Scientist: The target is a bacterial AAA+ ATPase domain-containing protein, or possibly one domain of it: MSSKIIAVWGGSNSGKSTFASNLACALSTRDQLVGLISSNLVFGELQIFFGQNVPPDKGLFRALSEDNPNIGEKFAESGESKNLFFLSAPTRYTGLLCDTVTLAQVEQMINAASVAFDILVIDEAAELTNPVSSVGLWLAETICTLHRPSISAQMWQQGVSDFVRELHIAEKQIHILQAPDGEFDDQTYREMTGLSFSFELPYVKRASELQNAGTPLYFHRDRACRDYGKVLEQIADRICGGGKP

The starting design is a 69-residue minibinder: SRDRRDRRALRQLLRMLEEVDRRGNDELFDFLAIIARYNVPRFGLSDDPEVRELMREILDAIERHARRN

The two are predicted to dock like this:
């Protein structure tokens, strides 16, 4: 039995890492064991998002370097959800570990994690140049692509459109609109990109402050966080096949 | 620096292409080749000799694979 692999992708400043961590929270409340993998080989940002340190015997580079059949033990506890674990780089990192990661190590790690978890969520780098990002996208059955409407987001989407077609991944994509701070003509964004958006996430005014408190937005009780969480639940329903009790 | 970042990215791409080519997994090779080609314009602005050589090696690896298949 292998897990459902979900990639989270998008341009710079799309809000995708916030979305990925919070989607993983929503999925984990559905009696699903969820592993969240960061593709950031430089900095362990998930430690901040969850308010949890990666111990010396855990983390992304330990998972990649050890020939260990118990890969689930390398994931750290999220703290707020007993069913959610995360894999990220530690706060201290050496360039040697980053530079020695092989495609075979990443494939082995993801395959082992697929046995340990019901769902894997992989937070993709926009450029896909490291093995965790590229192999993650290759293996994903669903690609949640996040768009915060702006001129730069439009340019990113135009820039990747041929690439997406050549990779044959368009039919795996679920396009998600992230409302920006302030007003933006999202109808113009829709027209210029030609995309239909299955889901629209509301703007959360204090997202950075709340997230830096070490608790994901999904668990905050603010009205804006609850509205954000309702959309996450709709997306989780799509991913899990419609939420049958 | 940007050149150090670019050298790292290009080495990773080349290494992945060579590894997959040795295995004979043509579909994964083609997937990675598309990622590499998409990134070529980004690196073409570099004056760094190693960045330019790595780009050449990547494009050569893609061409050699295409001729064999």
């Amino acid at each position: 039995m292998s897990s459902k692999i979900i990639a989270v992708w998008g341009g710079s400043n799309s809000g995708k890492s916030t979305f990925a961590s919070n989607l993983a929270c929503a999925l984990s409340t559905r009696d699903q064991l969820v592993g969240l993998i960061s593709s950031n080989l430089v900095f362990g940002e998930l430690q901040i998002f969850f308010g949890q340190n990666v111990p010396p015997d855990k983390g992304l580079f330990r998972a990649l370097s050890e020939d260990n059949p118990n890969i689930g033990e390398k994931f750290a506890e999220s703290g707020e959800s007993k069913n959610l674990f995360f894999l990220s780089a530690p706060t201290r990192y050496t360039g040697l570990l980053c530079d020695t990661v092989t495609l075979a190590q990443v494939e082995q790690m993801i395959n082992a994690a697929s046995v340990a978890f019901d769902i894997l969520v992989i937070d993709e780098a926009a450029e896909l140049t490291n093995p965790v990002s590229s192999v993650g996208l290759w293996l994903a059955e669903t690609i949640c692509t996040l768009h915060r409407p702006s001129i730069s987001a439009q340019m990113w989407q135009q820039g990747v459109s041929d690439f997406v077609r050549e990779l044959h991944i368009a039919e795996k994509q679920i396009h998600i609109l992230q409302a920006p701070d302030g007003e933006f003509d999202d109808q113009t964004y829709r027209e210029m990109t030609g995309l239909s958006f299955s889901f629209e996430l509301p703007y959360v005014k204090r997202a950075s402050e709340l997230q830096n408190a070490g608790t994901p937005l999904y668990f905050h009780r603010d009205r804006a966080c609850r509205d954000y969480g309702k959309v996450l639940e709709q997306i989780a329903d799509r991913i899990c096949g419609g939420g049958k009790p | 620096s940007r050149d150090r970042r670019d050298r790292r990215a290009l080495r990773q791409l080349l290494r992945m292409l060579e590894e997959v080519d040795r295995r004979g997994n043509d579909e994964l090779f083609d997937f990675l080749a598309i990622i590499a080609r998409y990134n070529v314009p980004r690196f073409g602005l570099s004056d760094d000799p190693e960045v330019r050589e790595l780009m050449r090696e990547i494009l050569d690896a893609i061409e050699r694979h295409a001729r064999r298949n």

Where does it sit?

Colleague: Two binder helices form the interface. The first runs along the target's C98, D99, L103, E107, T129 and P131. The second covers a largely hydrophobic surface including L128, L137, W138, F163 and L167. In what follows, residues numbered 98 or higher are the target's, and lower ones are the binder's. Every structure and outcome here is a model's prediction, with no binding measured.

Scientist: Round one is I to P at position 34. The isoleucine rests against F163, E166 and L167. What happens?

Colleague: The edit is computed to be unfavorable. Proline keeps E166 and L167 but misses F163, and the first helix's contacts shift. Lost packing or helix strain may be responsible in this setting.

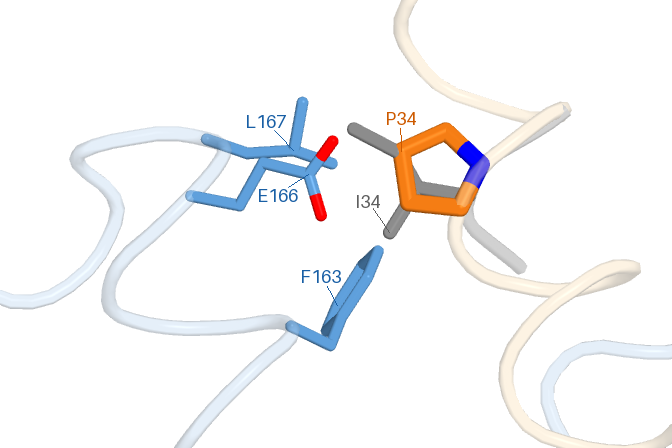
I to P at position 34 beside F163, E166 and L167, with the old side chain gray, the new one orange and target residues blue. Here and below, any dashes link polar atoms that lie close in one sampled model; the description keeps to bonds found in a majority of the models.

Scientist: Next come Q to L at position 12, E to W at 19 and N to Y at 39. Q12 hydrogen-bonds to the C98 backbone, E19 to the backbone of L103 and A104, and N39 grazes E127 and T129.

Colleague: The set is computed to be strongly unfavorable, with no reliable placement on the target. Leucine and tryptophan probably cannot replace those hydrogen bonds, though no single edit can be blamed.

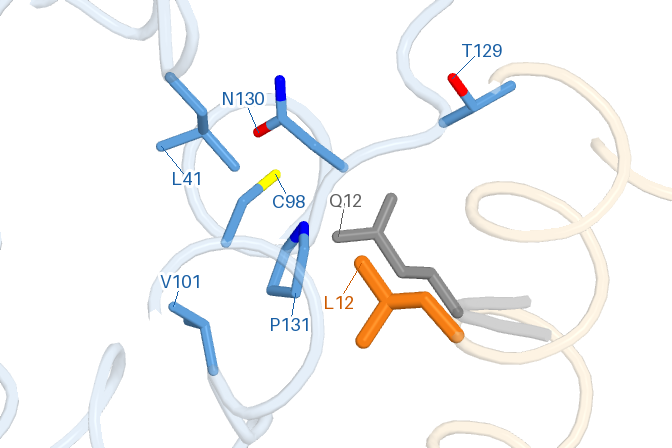
Q to L at position 12, overlaid on the earlier pose, near C98, N130 and P131.

Scientist: What about Q to L at position 12, F to I at 31 and I to W at 35? Besides Q12's hydrogen bond, that involves F31's packing on L137, W138 and L167, and I35's on L128.

Colleague: Together they are computed to be very unfavorable, and the binder has no dependable pose. Shrinking one side chain while enlarging its neighbor may spoil the hydrophobic fit.

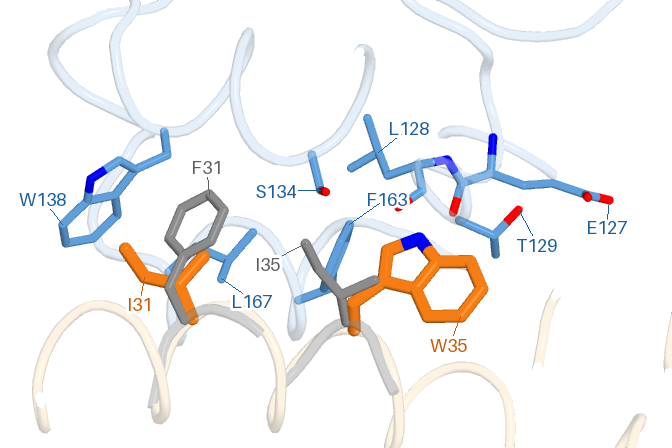
I to W at position 35 and F to I at 31, overlaid on the earlier pose, near L128, W138 and L167.

Scientist: Now R to M at position 8, E to Q at 19 and V to R at 20. R8 touches C98 and forms a salt bridge with D99, while E19 and V20 both lie against L103.

Colleague: The computed effect is heavily unfavorable, leaving the binding mode uncertain. Methionine cannot form the salt bridge, and arginine brings charge beside a leucine. Either could contribute.

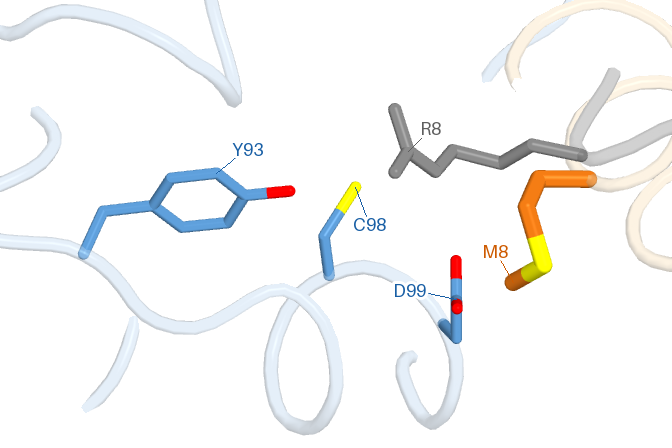
R to M at position 8, overlaid on the earlier pose, near C98 and D99.

Scientist: And F to Y at position 31, L to N at 32 and R to S at 42? F31 sits on its hydrophobic patch, L32 brushes L103 and S134, and R42 skims E127 and T129.

Colleague: That round is computed to be sharply unfavorable, with no trustworthy pose. Polar groups at 31 and 32 may be costly to bury.

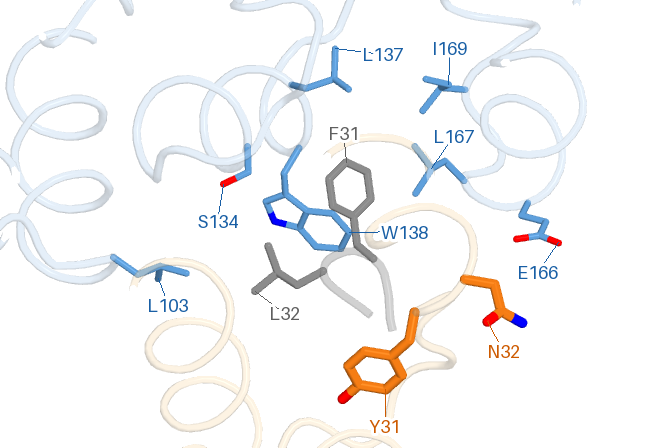
F to Y at position 31 and L to N at 32, overlaid on the earlier pose, near L103, S134, L137 and W138.

Scientist: Take R to L at position 8, V to I at 20 and F to L at 31. The old residues meet D99, L103 and the W138 patch, respectively.

Colleague: These are computed to be unfavorable by a wide margin, and the model cannot place the binder confidently. Two edits look conservative, but being hydrophobic may not be enough if the shape differs. The D99 charge pair is also removed.

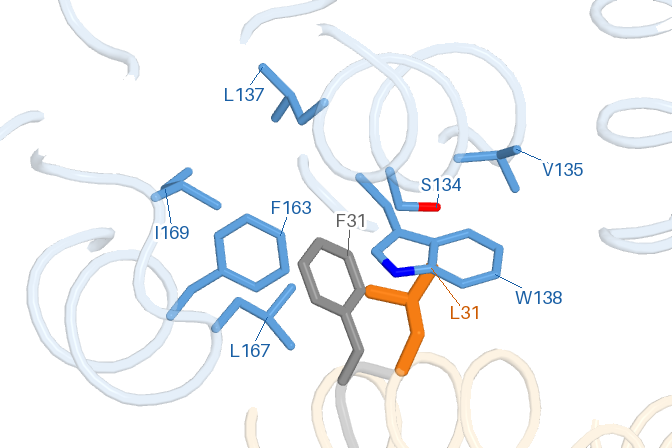
F to L at position 31 beside L137, W138 and L167.

Scientist: What does M to K at position 16 do? The methionine lies against L103 and P131.

Colleague: Alone, it is computed to be severely unfavorable, and no clear pose survives. Lysine is similarly long and flexible, so the likely problem is its charge between two nonpolar residues.

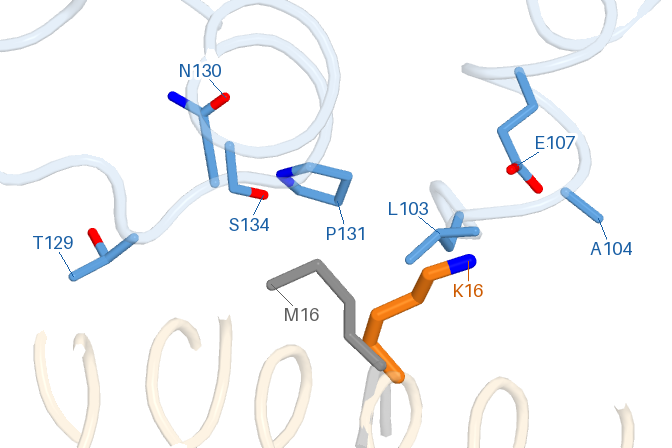
M to K at position 16, overlaid on the earlier pose, near L103 and P131.

Scientist: Then R to T at position 23, F to W at 31 and I to L at 35. R23 has a salt bridge with E107, and the other two cover the surface from W138 to L128.

Colleague: The combination is computed to be strongly unfavorable, without a convincing pose. Threonine gives up the salt bridge and tryptophan may crowd the patch, but their effects cannot be separated.

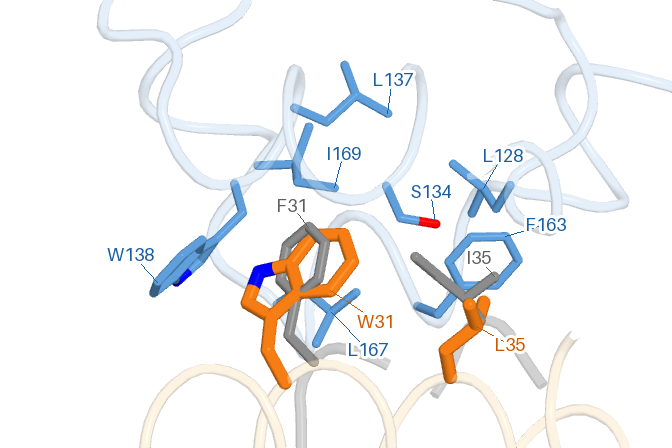
F to W at position 31 and I to L at 35, beside L128, W138 and L167.

Scientist: How about N to E at position 39? The asparagine makes only glancing contact with E127 and T129.

Colleague: This is computed to be favorable and becomes the running best. E39 hydrogen-bonds to the L128 backbone and packs against L128 and T129, while M16 also gains T129. The longer side chain probably reaches a backbone partner that asparagine cannot.

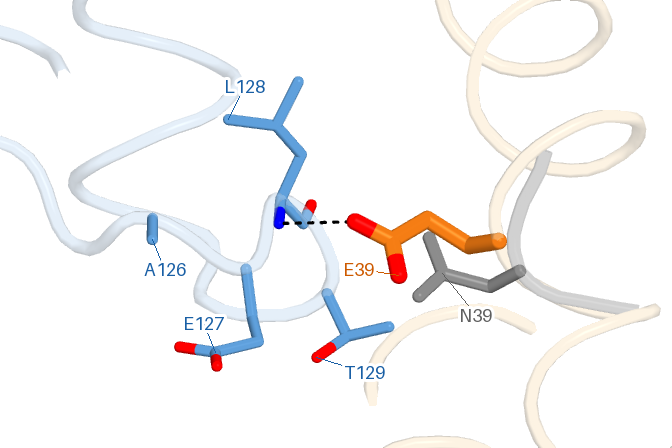
N to E at position 39 beside E127, L128 and T129.

Scientist: On that design, consider D to S at position 6, I to P at 34 and R to K at 42. Only I34 has steady target contacts, with F163, E166 and L167.

Colleague: The trio is computed to be favorable, so all three are carried forward. Proline again misses F163, but I35 picks it up and F31 reaches I169. S6 and K42 make no lasting contact. The helix may settle differently, yet this proline is unfavorable in round one, so context seems to matter and no single edit earns the credit.

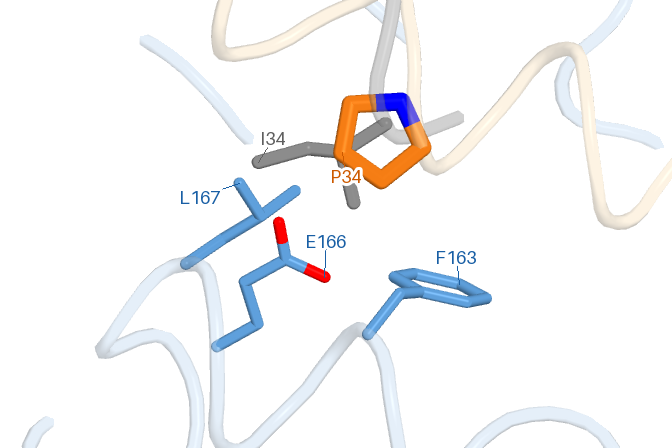
I to P at position 34 beside F163, E166 and L167.

Scientist: What about R to F at position 23, the partner of E107?

Colleague: It is computed to be highly unfavorable, and the pose becomes uncertain. A bulky nonpolar ring presumably suits the neighboring carboxylate much less than arginine does.

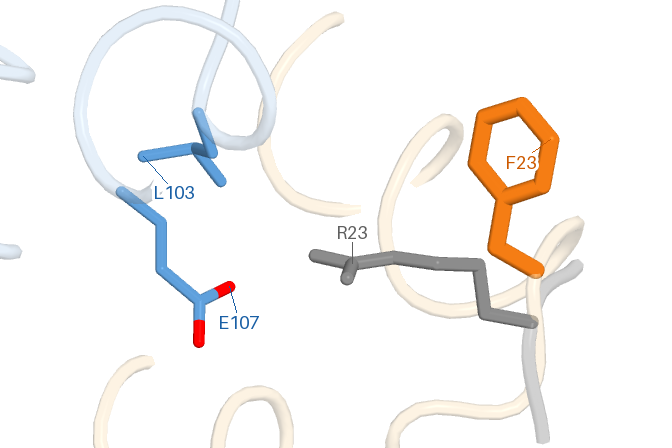
R to F at position 23 beside L103 and E107.

Scientist: Next are A to N at position 9, Q to R at 12 and Y to W at 38. A9 touches T129, Q12 meets C98 and P131, and Y38 lies on G159, V160 and F163.

Colleague: The computed result is very unfavorable. N9 still touches T129, and W38 adds a hydrogen bond to the G159 backbone. However, R12 lacks the C98 hydrogen bond, and packing on C98, L103 and W138 thins elsewhere. Those losses may outweigh the gain.

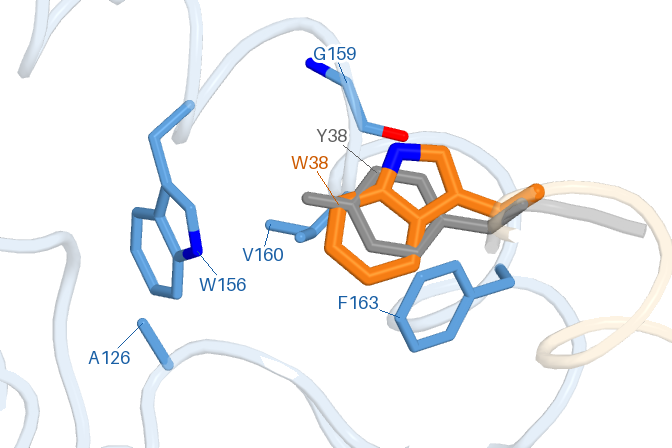
Y to W at position 38 beside G159, V160 and F163.

Scientist: And R to A at position 4, P to V at 34 and K to R at 42? P34 touches E166 and L167, and the others have no steady partner.

Colleague: This round is computed to be unfavorable. V34 reaches F163 and R37 forms a salt bridge with E166, but L28 loses L103, F31 loses I169 and E39 loses E127. The second helix may be trading away more useful contacts than it gains.

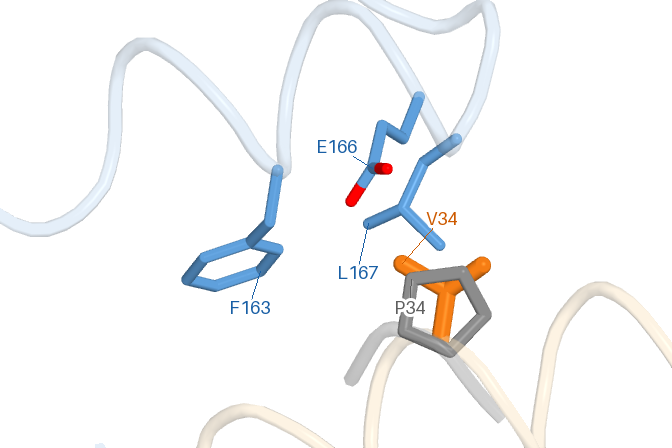
P to V at position 34 beside F163, E166 and L167.

Scientist: What does A to N at position 9 do by itself, given that alanine packs against T129?

Colleague: It is computed to be unfavorable. Asparagine keeps that contact, so the contacts offer no explanation. Perhaps alanine's small size or helix preference matters.

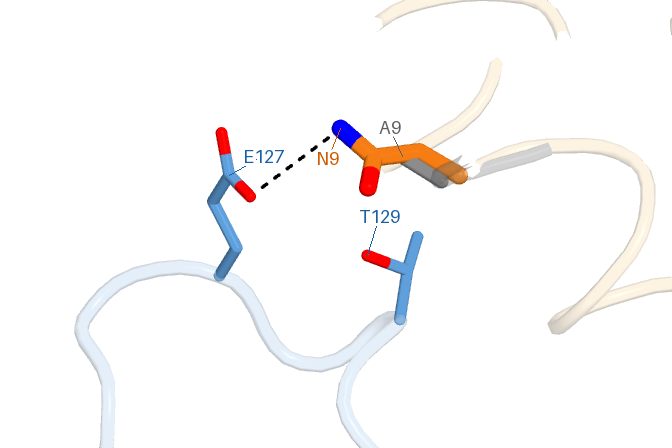
A to N at position 9 beside E127 and T129.

Scientist: Now N to R at position 25, a loop residue with no steady target contact.

Colleague: The edit is computed to be roughly neutral and is not kept. R25 forms a salt bridge with E107, but R8 loses C98, E27 loses W138 and L28 loses L103. The changes may cancel.

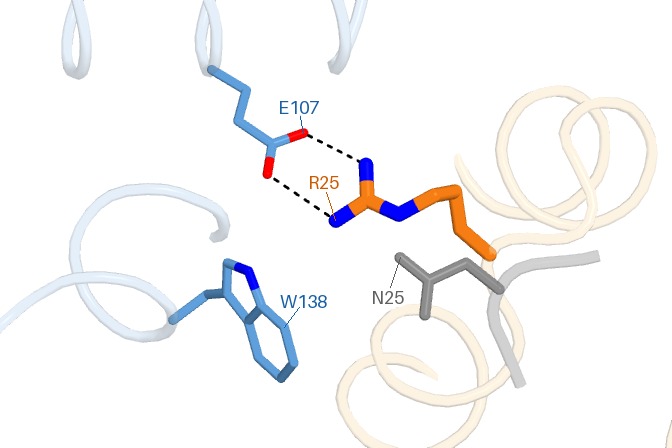
N to R at position 25 beside E107 and W138.

Scientist: Consider R to L at position 8, A to N at 9 and Q to N at 12. The originals supply the D99 salt bridge, T129 packing and the C98 hydrogen bond.

Colleague: As a group, they are computed to be unfavorable. L8 only packs against D99, N9 stays on T129, and the shorter N12 merely grazes its neighbors. Losing two polar links plausibly hurts, although N9 carries a cost even alone.

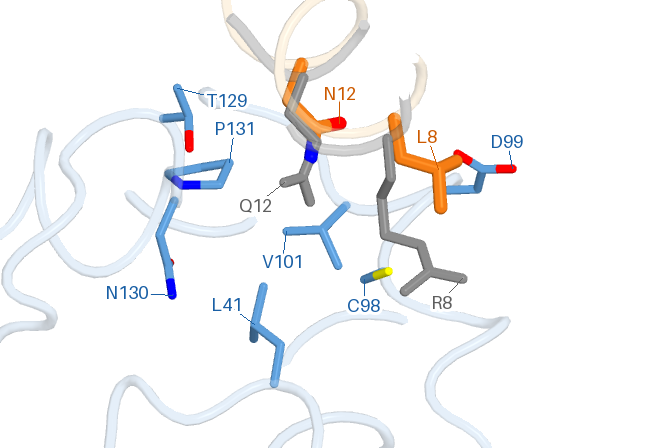
Q to N at position 12 and R to L at 8, beside C98, D99 and P131.

Scientist: How does R to G at position 23 fare? That arginine pairs with E107.

Colleague: Glycine is computed to be unfavorable, though less so than phenylalanine. It makes no steady contact, and L28 loses L103. Both edits remove the salt bridge, so the ring probably adds a penalty of its own.

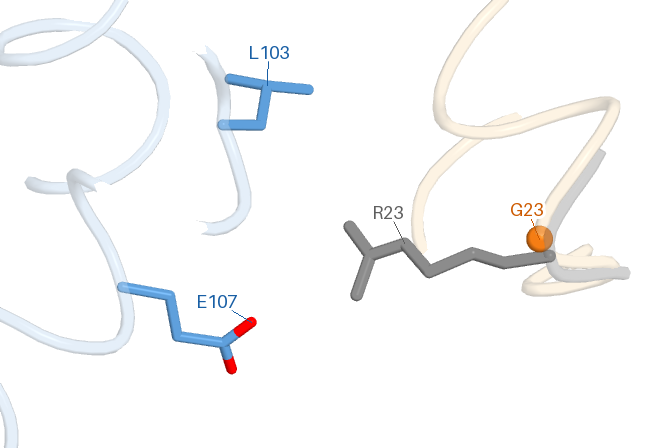
R to G at position 23 beside L103 and E107.

Scientist: Then A to P at position 9, V to L at 20 and F to V at 31. A9 meets T129, V20 meets L103, and F31 covers L137, W138, L167 and I169.

Colleague: They are computed to be strongly unfavorable, with no reliable docking position. Proline could disturb the first helix, and valine may leave much of the F31 patch uncovered.

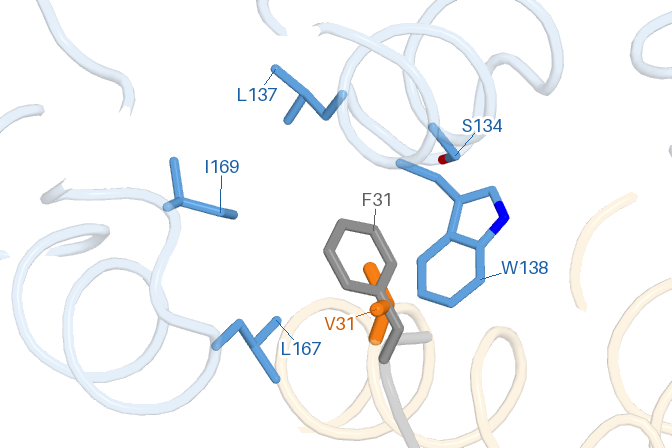
F to V at position 31, overlaid on the earlier pose, near L137, W138, L167 and I169.

Scientist: Which design is best overall?

Colleague: The one from round ten, carrying S6, P34, E39 and K42. It is computed to be far more favorable than the start, with a confidently predicted interface: SRDRRSRRALRQLLRMLEEVDRRGNDELFDFLAPIARYEVPKFGLSDDPEVRELMREILDAIERHARRN

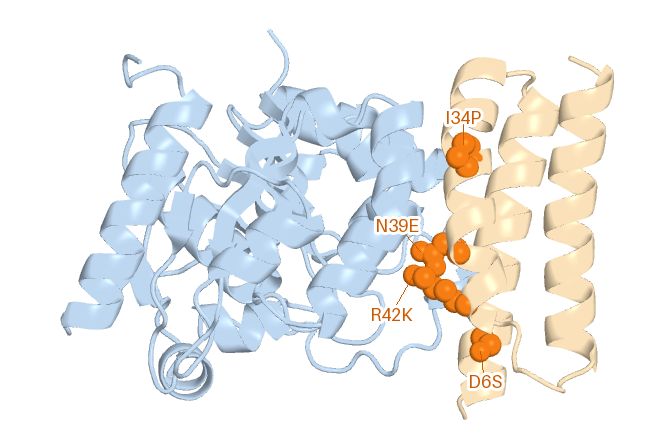
The final complex, with the target pale blue, the binder pale orange and side chains that differ from the start as orange spheres.

Scientist: So what does this target want from a binder?

Colleague: The predictions favor a hydrophobic center with well-placed polar groups around it. Single edits give the clearest support, for methionine at 16 against L103 and P131, arginine at 23 beside E107, alanine at 9 against T129, and glutamate at 39 reaching the L128 backbone.

They also favor keeping F31 on the W138 patch, V20 on L103, I35 and Y38 on F163, and the polar links from R8, Q12 and E19. That evidence is weaker, since those residues change only alongside others. Proline at 34 appears to depend on context. The predictions argue against charge at 16, an aromatic ring at 23, reshaping 31, and adding a hydrogen bond or salt bridge at the expense of existing contacts.